The site on YhcF, a bacterial transcriptional regulator of the GntR family, poses a problem of mixed chemistry. A loop bearing proline and methionine leads into a helix with a tryptophan, and asparagine, threonine and arginine lie nearby. A binder has to cover the nonpolar groups without leaving buried polar ones unpaired.

Target sequence: MDFDPMSPIWLQVVNRIKSSIVTGTIGPGEKLPGGRDLALQFSINPNTAARVYQELEREGLCETRRGMGTYVTENRETISALRAQMASEAADRFFRDLAALGMDHDDAIRFLNERKDTDHA

Starting design, a 93-residue minibinder: SLEEEFKLMPKISAYYNKLKSLVSSYIASKELNEEKRKEILKAYGDLQKLLEENKDKVEDEEVKSFIKNGFVYSRKLLIAFLNFEIEMRKKSQ

The predicted pose of the binder on its target:
Amino acid sequence: MDFDPMSPIWLQVVNRIKSSIVTGTIGPGEKLPGGRDLALQFSINPNTAARVYQELEREGLCETRRGMGTYVTENRETISALRAQMASEAADRFFRDLAALGMDHDDAIRFLNERKDTDHA
Amino acid sequence: SLEEEFKLMPKISAYYNKLKSLVSSYIASKELNEEKRKEILKAYGDLQKLLEENKDKVEDEEVKSFIKNGFVYSRKLLIAFLNFEIEMRKKSQ
Repeated sequence: MDFDPMSPIWLQVVNRIKSSIVTGTIGPGEKLPGGRDLALQFSINPNTAARVYQELEREGLCETRRGMGTYVTENRETISALRAQMASEAADRFFRDLAALGMDHDDAIRFLNERKDTDHA
Repeated sequence: SLEEEFKLMPKISAYYNKLKSLVSSYIASKELNEEKRKEILKAYGDLQKLLEENKDKVEDEEVKSFIKNGFVYSRKLLIAFLNFEIEMRKKSQ
């Protein structure tokens, strides 16, 4: 994984795992790697890996089952809400980025409509 | 504490993103502006102060690396800002 050097690594790994959960790459109720294995997978230190799981658990996306490991939530409503939240955040970033270029909300919508009408083969 | 050190990274990121936004907006304006110049230099100084105050107080290797990146990438923003001003002064002749 190629990390942005000016964003916390734990946050980037959290967002990567969230994306895997919302796309179904990691399914509801699926066992997540142990903290050591997570650290090896992402080439991150153990403290960072522990922070990743603490944050996912805080957000209700996984739970630790004593003696068995950490599992993705089985709650489909929670996963659906996460997908909606992530989509909303992406839209907010899009509009903020375009505003920095001098495009107001209507300009941005017009731009999106023009792109939708254009074939990108 | 480890938790306190980890909280430093989002704070540094916020200071960096403010600086990046100011520099990007200034370059996009394509004109010299003394108020924007002062604002950028203050944001740069604020970030440098935050980095300097903490660089020798942290033990976690990720946090140490993040502080190092803060110095490296903020310097790149400062250089981009300075190059922009040089170019605009040439064009205003």

All structures and binding outcomes here are computed, not measured.

At the start, binder helices 1 and 3 share the interface. Binder M9, P10, S13, Y16, F66, N69 and Y73 meet the target loop from P5 to P8. Binder L2, E3, F6, D60 and E62 meet target I9, W10, N47, T48 and R51.

## Mutant 1: G70E

G70E versus the starting design: predicted binding is far worse. Binder G70, in helix 3, only grazes target M6, and with glutamate there the complex cannot be placed reliably. There is probably no room for a charged side chain so near the methionine.

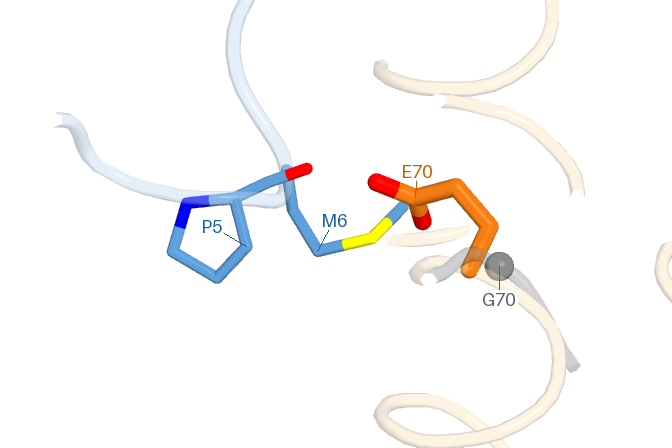
G70E laid onto the earlier pose near target P5 and M6, with the old residue gray, the new one orange and the target blue. Dashes in these pictures mark polar contacts in a single prediction; the discussion ignores those that don't recur across predictions.

## Mutant 2: F66W

The computed verdict on F66W is a severely impaired binder. Binder F66, in helix 3, lies against target M6, S7 and P8, whereas the mutant finds no dependable binding position. The larger indole may not fit along this loop.

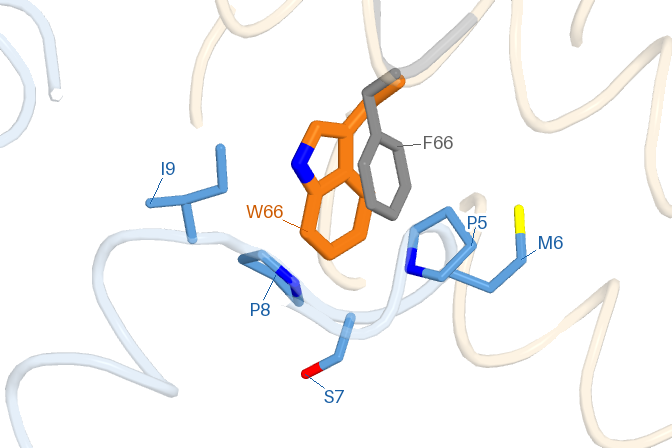
F66W overlaid on the earlier pose, with target P5 through I9.

## Mutant 3: F6R

If the binder takes on F6R, its engagement is expected to be greatly impaired. Binder F6, in helix 1, rests against target W10, N47 and R51; with arginine, no convincing complex forms. Losing the ring and placing a positive charge near target R51 could both contribute.

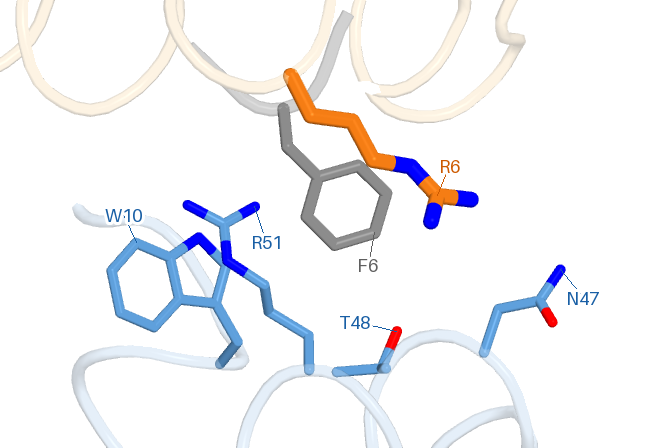
F6R with target W10, N47, T48 and R51.

## Mutant 4: K7E and E61P

Following K7E and E61P, the binder is predicted to bind more tightly. Neither original residue holds a steady target contact. The new E7, in helix 1, just reaches target R51, while P61, in helix 3, makes no lasting contact, and binder E3 loses its salt bridge to that arginine.

The charge reversal may suit the arginine, and proline may stabilize the start of helix 3, but their effects are not separated. Both mutations are carried forward.

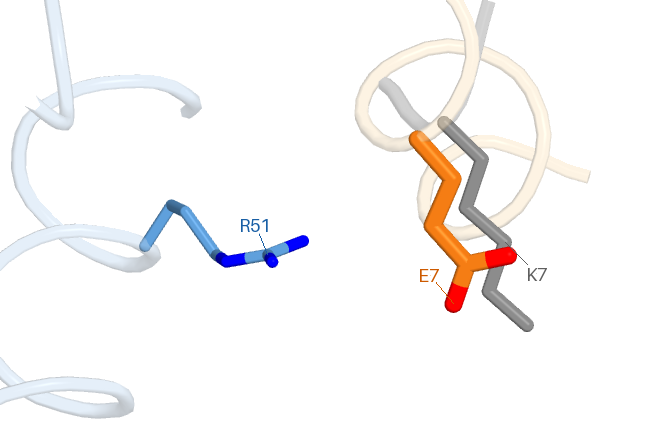
K7E beside target R51.

## Mutant 5: F66R

Relative to the best design so far, F66R sharply weakens the modelled association. Binder F66 covers target P5 through P8, and the arginine mutant has no reliable placement. Together with F66W, this suggests that the loop needs a nonpolar partner of about phenylalanine's size.

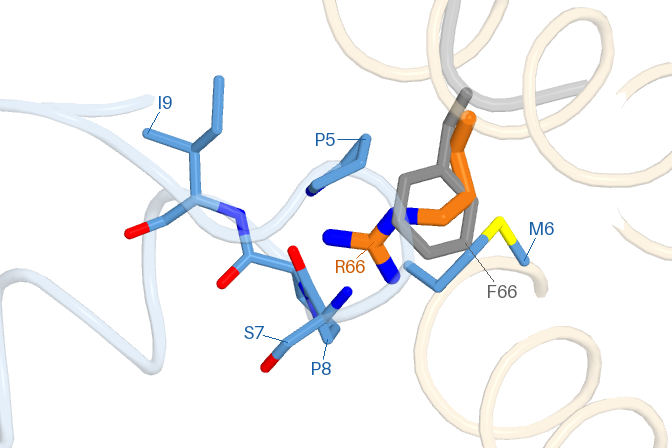
F66R superimposed on the earlier pose, with target P5 through I9.

## Mutant 6: L2K and Y73T

L2K with Y73T versus the best design so far: predicted binding is far worse. Binder L2, in helix 1, sits against target N47, and binder Y73, in helix 3, covers target P5 and M6. After both mutations, the binding position is uncertain. Threonine may be too short to cover the loop, but the lysine could also be responsible.

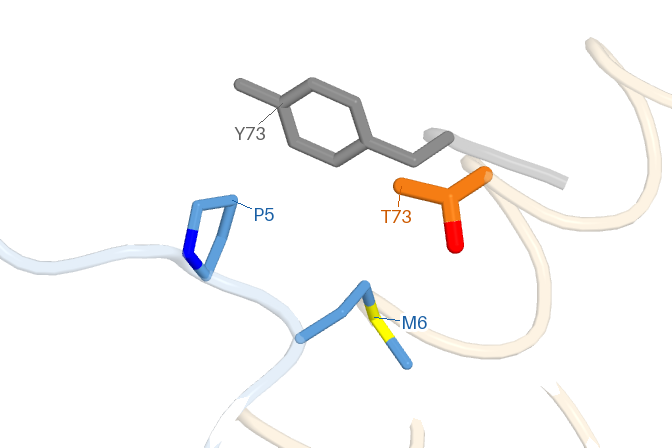
Y73T with target P5 and M6.

## Mutant 7: L2E

The computed verdict on L2E is an impaired binder. Glutamate swaps leucine's packing against target N47 for a hydrogen bond. Meanwhile binder F6 loses contact with target N47 and T48, and binder D60 loses a hydrogen bond to target N45. The new bond apparently does not repay these losses.

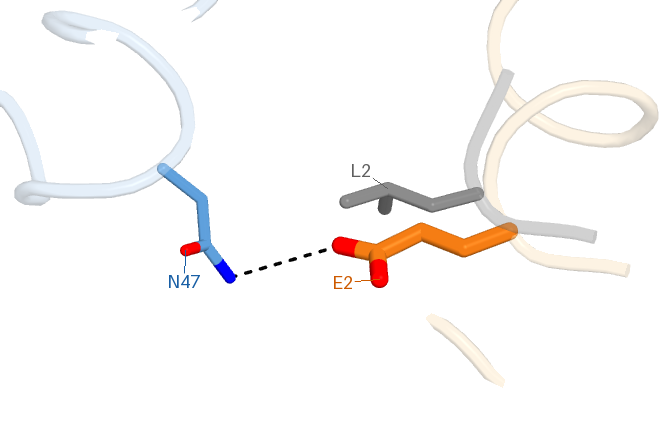
L2E beside target N47.

## Mutant 8: E62N

If the binder takes on E62N, its engagement is expected to suffer badly. Binder E62, in helix 3, leans on target I9 and hydrogen-bonds to target T48; the asparagine mutant cannot be positioned with confidence. This alone does not show whether the lost contacts or asparagine itself is at fault.

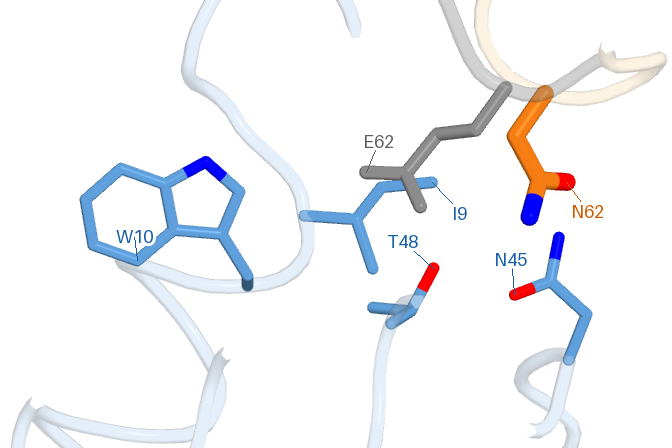
E62N with target I9, W10, N45 and T48.

## Mutant 9: Y16M

Following Y16M, the binder is predicted to bind much less tightly. Both side chains at this helix 1 position pack against target M6, so the contacts do not explain the drop. One possibility is that the target's methionine sulfur favors an aromatic ring over another flexible chain.

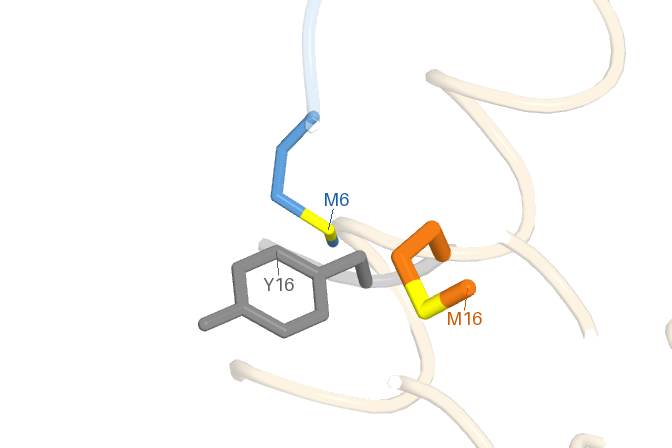
Y16M beside target M6.

## Mutant 10: S24D

Relative to the best design so far, S24D leaves the modelled association about the same. Neither serine nor aspartate at this helix 1 position keeps contact with the target, which probably explains the tolerance. The mutation is not kept.

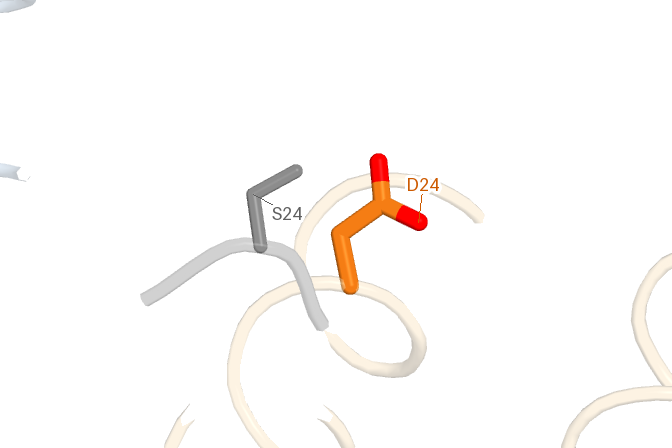
S24D, with no target residue near enough to draw.

## Mutant 11: E62S

E62S versus the best design so far: predicted binding is roughly equivalent. Serine gives up glutamate's packing against target I9 and its hydrogen bond to target T48, and only brushes target N45 and T48. Those interactions therefore look dispensable, and the E62N result seems specific to asparagine, perhaps its shape. The binder keeps E62.

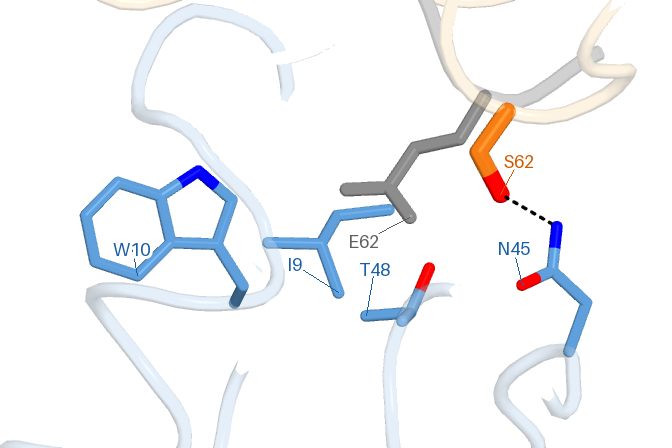
E62S with target I9, W10, N45 and T48.

## Mutant 12: S25G

The computed verdict on S25G is an essentially equivalent binder. This helix 1 position has no stable target contact before or after. Glycine can loosen a helix, but no clear cost appears here. The binder keeps S25.

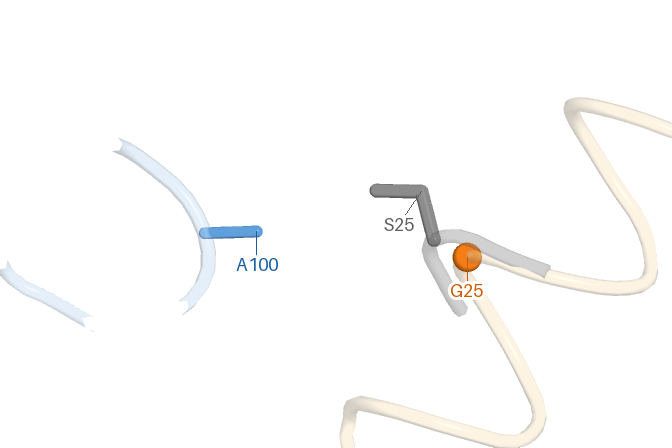
S25G with target A100.

## Mutant 13: F6I

If the binder takes on F6I, its engagement is expected to be impaired. Phenylalanine packs against target W10, N47 and T48, whereas isoleucine only skims target W10 and R51. Binder D60 also loses its hydrogen bonds to target N45 and N47. Hydrophobicity alone seems insufficient without the ring's reach and flat face.

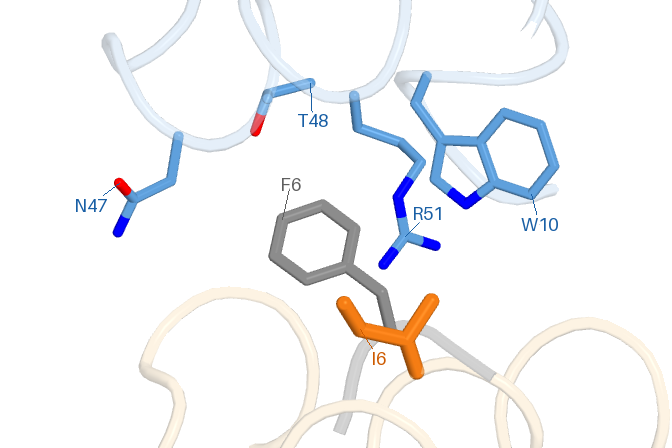
F6I with target W10, N47, T48 and R51.

## Mutant 14: L2Q and E62S

Following L2Q and E62S, the binder is predicted to bind less tightly. Glutamine retains the packing against target N47 and adds a hydrogen bond, while serine again trades glutamate's contacts for a light touch on target N45 and T48. Since E62S alone is neutral, the cost probably comes from L2Q or from the combination.

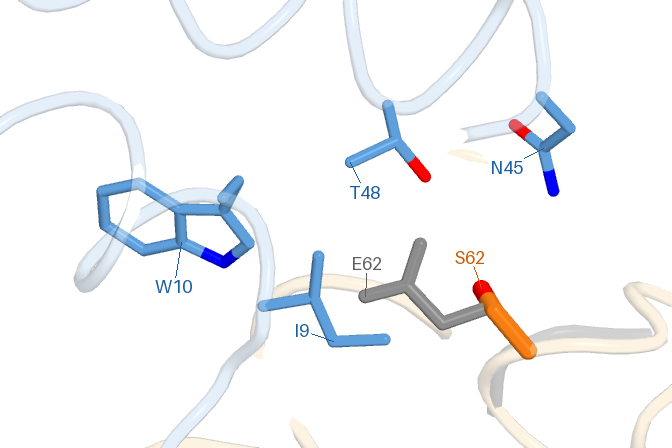
E62S in the double mutant, with target I9, W10, N45 and T48.

## Mutant 15: M9E

Relative to the best design so far, M9E strengthens the modelled association. In helix 1, glutamate preserves methionine's packing against target P8 and adds a hydrogen bond to target W10. Its methylene groups can cover the proline while its carboxylate pairs with the indole NH, which plausibly explains the gain. M9E is carried forward.

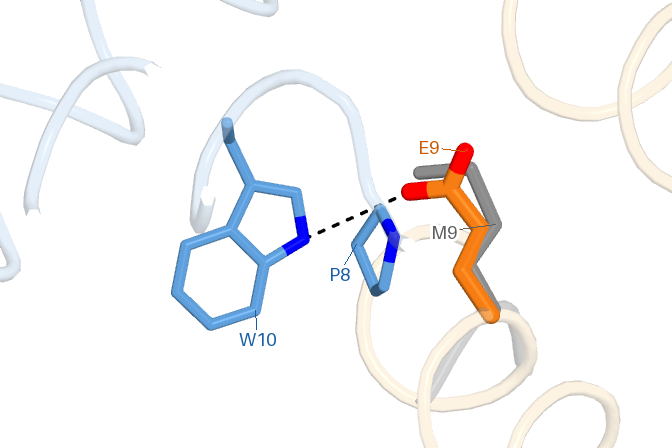
M9E with target P8 and W10.

## Mutant 16: E9K and P61N

E9K with P61N versus the best design so far: predicted binding is far worse. Beforehand, binder E9 engages target P8 and W10, and binder P61 lightly touches target N45; afterward, no trustworthy arrangement emerges. Lysine cannot accept the indole's hydrogen bond, though losing the proline may matter too.

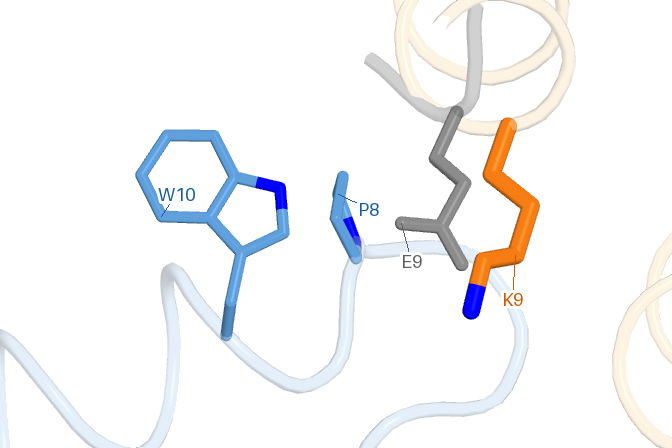
E9K with target P8 and W10.

## Mutant 17: P10L

The computed verdict on P10L is an improved binder. Proline at this helix 1 position contacts target P8, while leucine lies against target W10. Binder N69 regains its hydrogen bond to the backbone of target P5, and binder E62 loses packing against target T48. Leucine may help both by covering the indole and by restoring a backbone NH within the helix. P10L is carried forward.

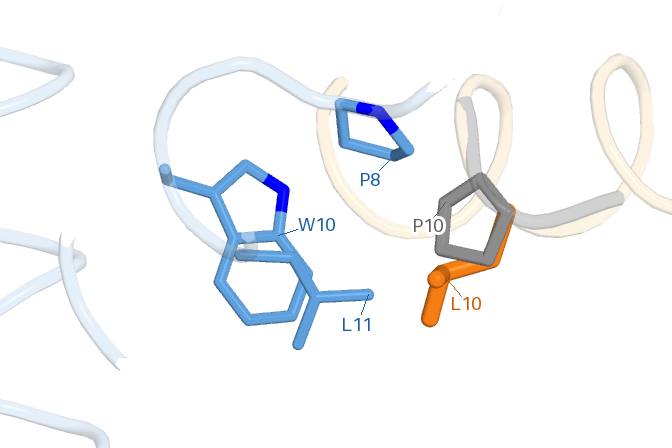
P10L with target P8, W10 and L11.

## Mutant 18: F6H

If the binder takes on F6H, its engagement is expected to be greatly impaired. Histidine keeps phenylalanine's contacts with target W10 and R51 but drops those with target N47 and T48. Binder D60 loses its hydrogen bond to target N47, although binder F66 gains contact with target P5. A smaller, more polar ring seems unable to fill this space.

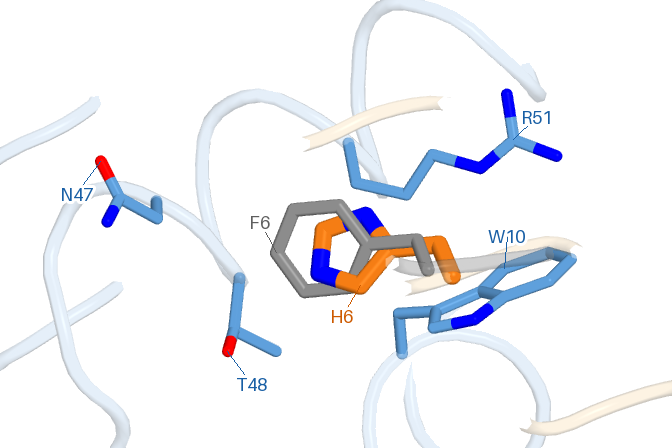
F6H with target W10, N47, T48 and R51.

## The final design

The best design overall is mutant 17, which carries K7E, M9E, P10L and E61P. It is predicted to bind far better than the starting design, and its interface is modelled with confidence.

Final sequence: SLEEEFELELKISAYYNKLKSLVSSYIASKELNEEKRKEILKAYGDLQKLLEENKDKVEDPEVKSFIKNGFVYSRKLLIAFLNFEIEMRKKSQ

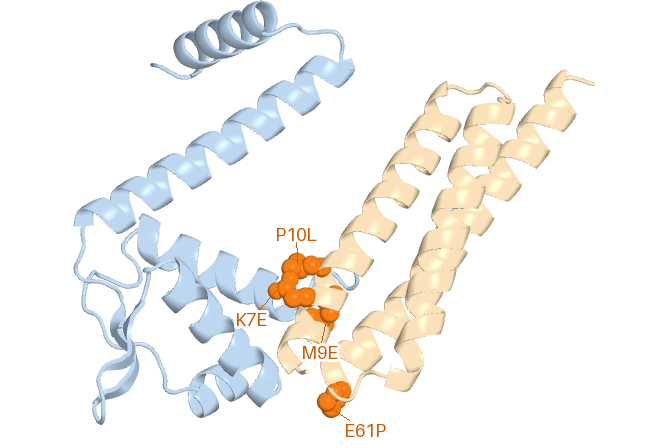
The final complex, with the target pale blue, the binder pale orange and side chains that differ from the start as orange spheres.

## What this target wants

Around the target loop from P5 to P8, the predictions favor aromatic cover from binder Y16 and F66, and possibly Y73, with glycine leaving room at binder position 70. Binder S13 and N69 hydrogen-bond to that loop's backbone, and binder D60 to target N45 and N47, though none of these is tested by mutation.

Around target W10, the predictions favor phenylalanine at binder position 6, leucine at 10, and glutamate at 9 to both pack and accept a hydrogen bond. Binder E7 forms a salt bridge with target R51 in the final model, but its benefit is seen only together with binder P61. Leucine is the preferred residue tried at binder position 2, while binder position 62 accepts glutamate or serine.

On the binder, the predictions argue against arginine, isoleucine or histidine at 6, methionine at 16, asparagine at 62, tryptophan or arginine at 66, and glutamate at 70. They also disfavor buying a hydrogen bond at the cost of neighboring packing.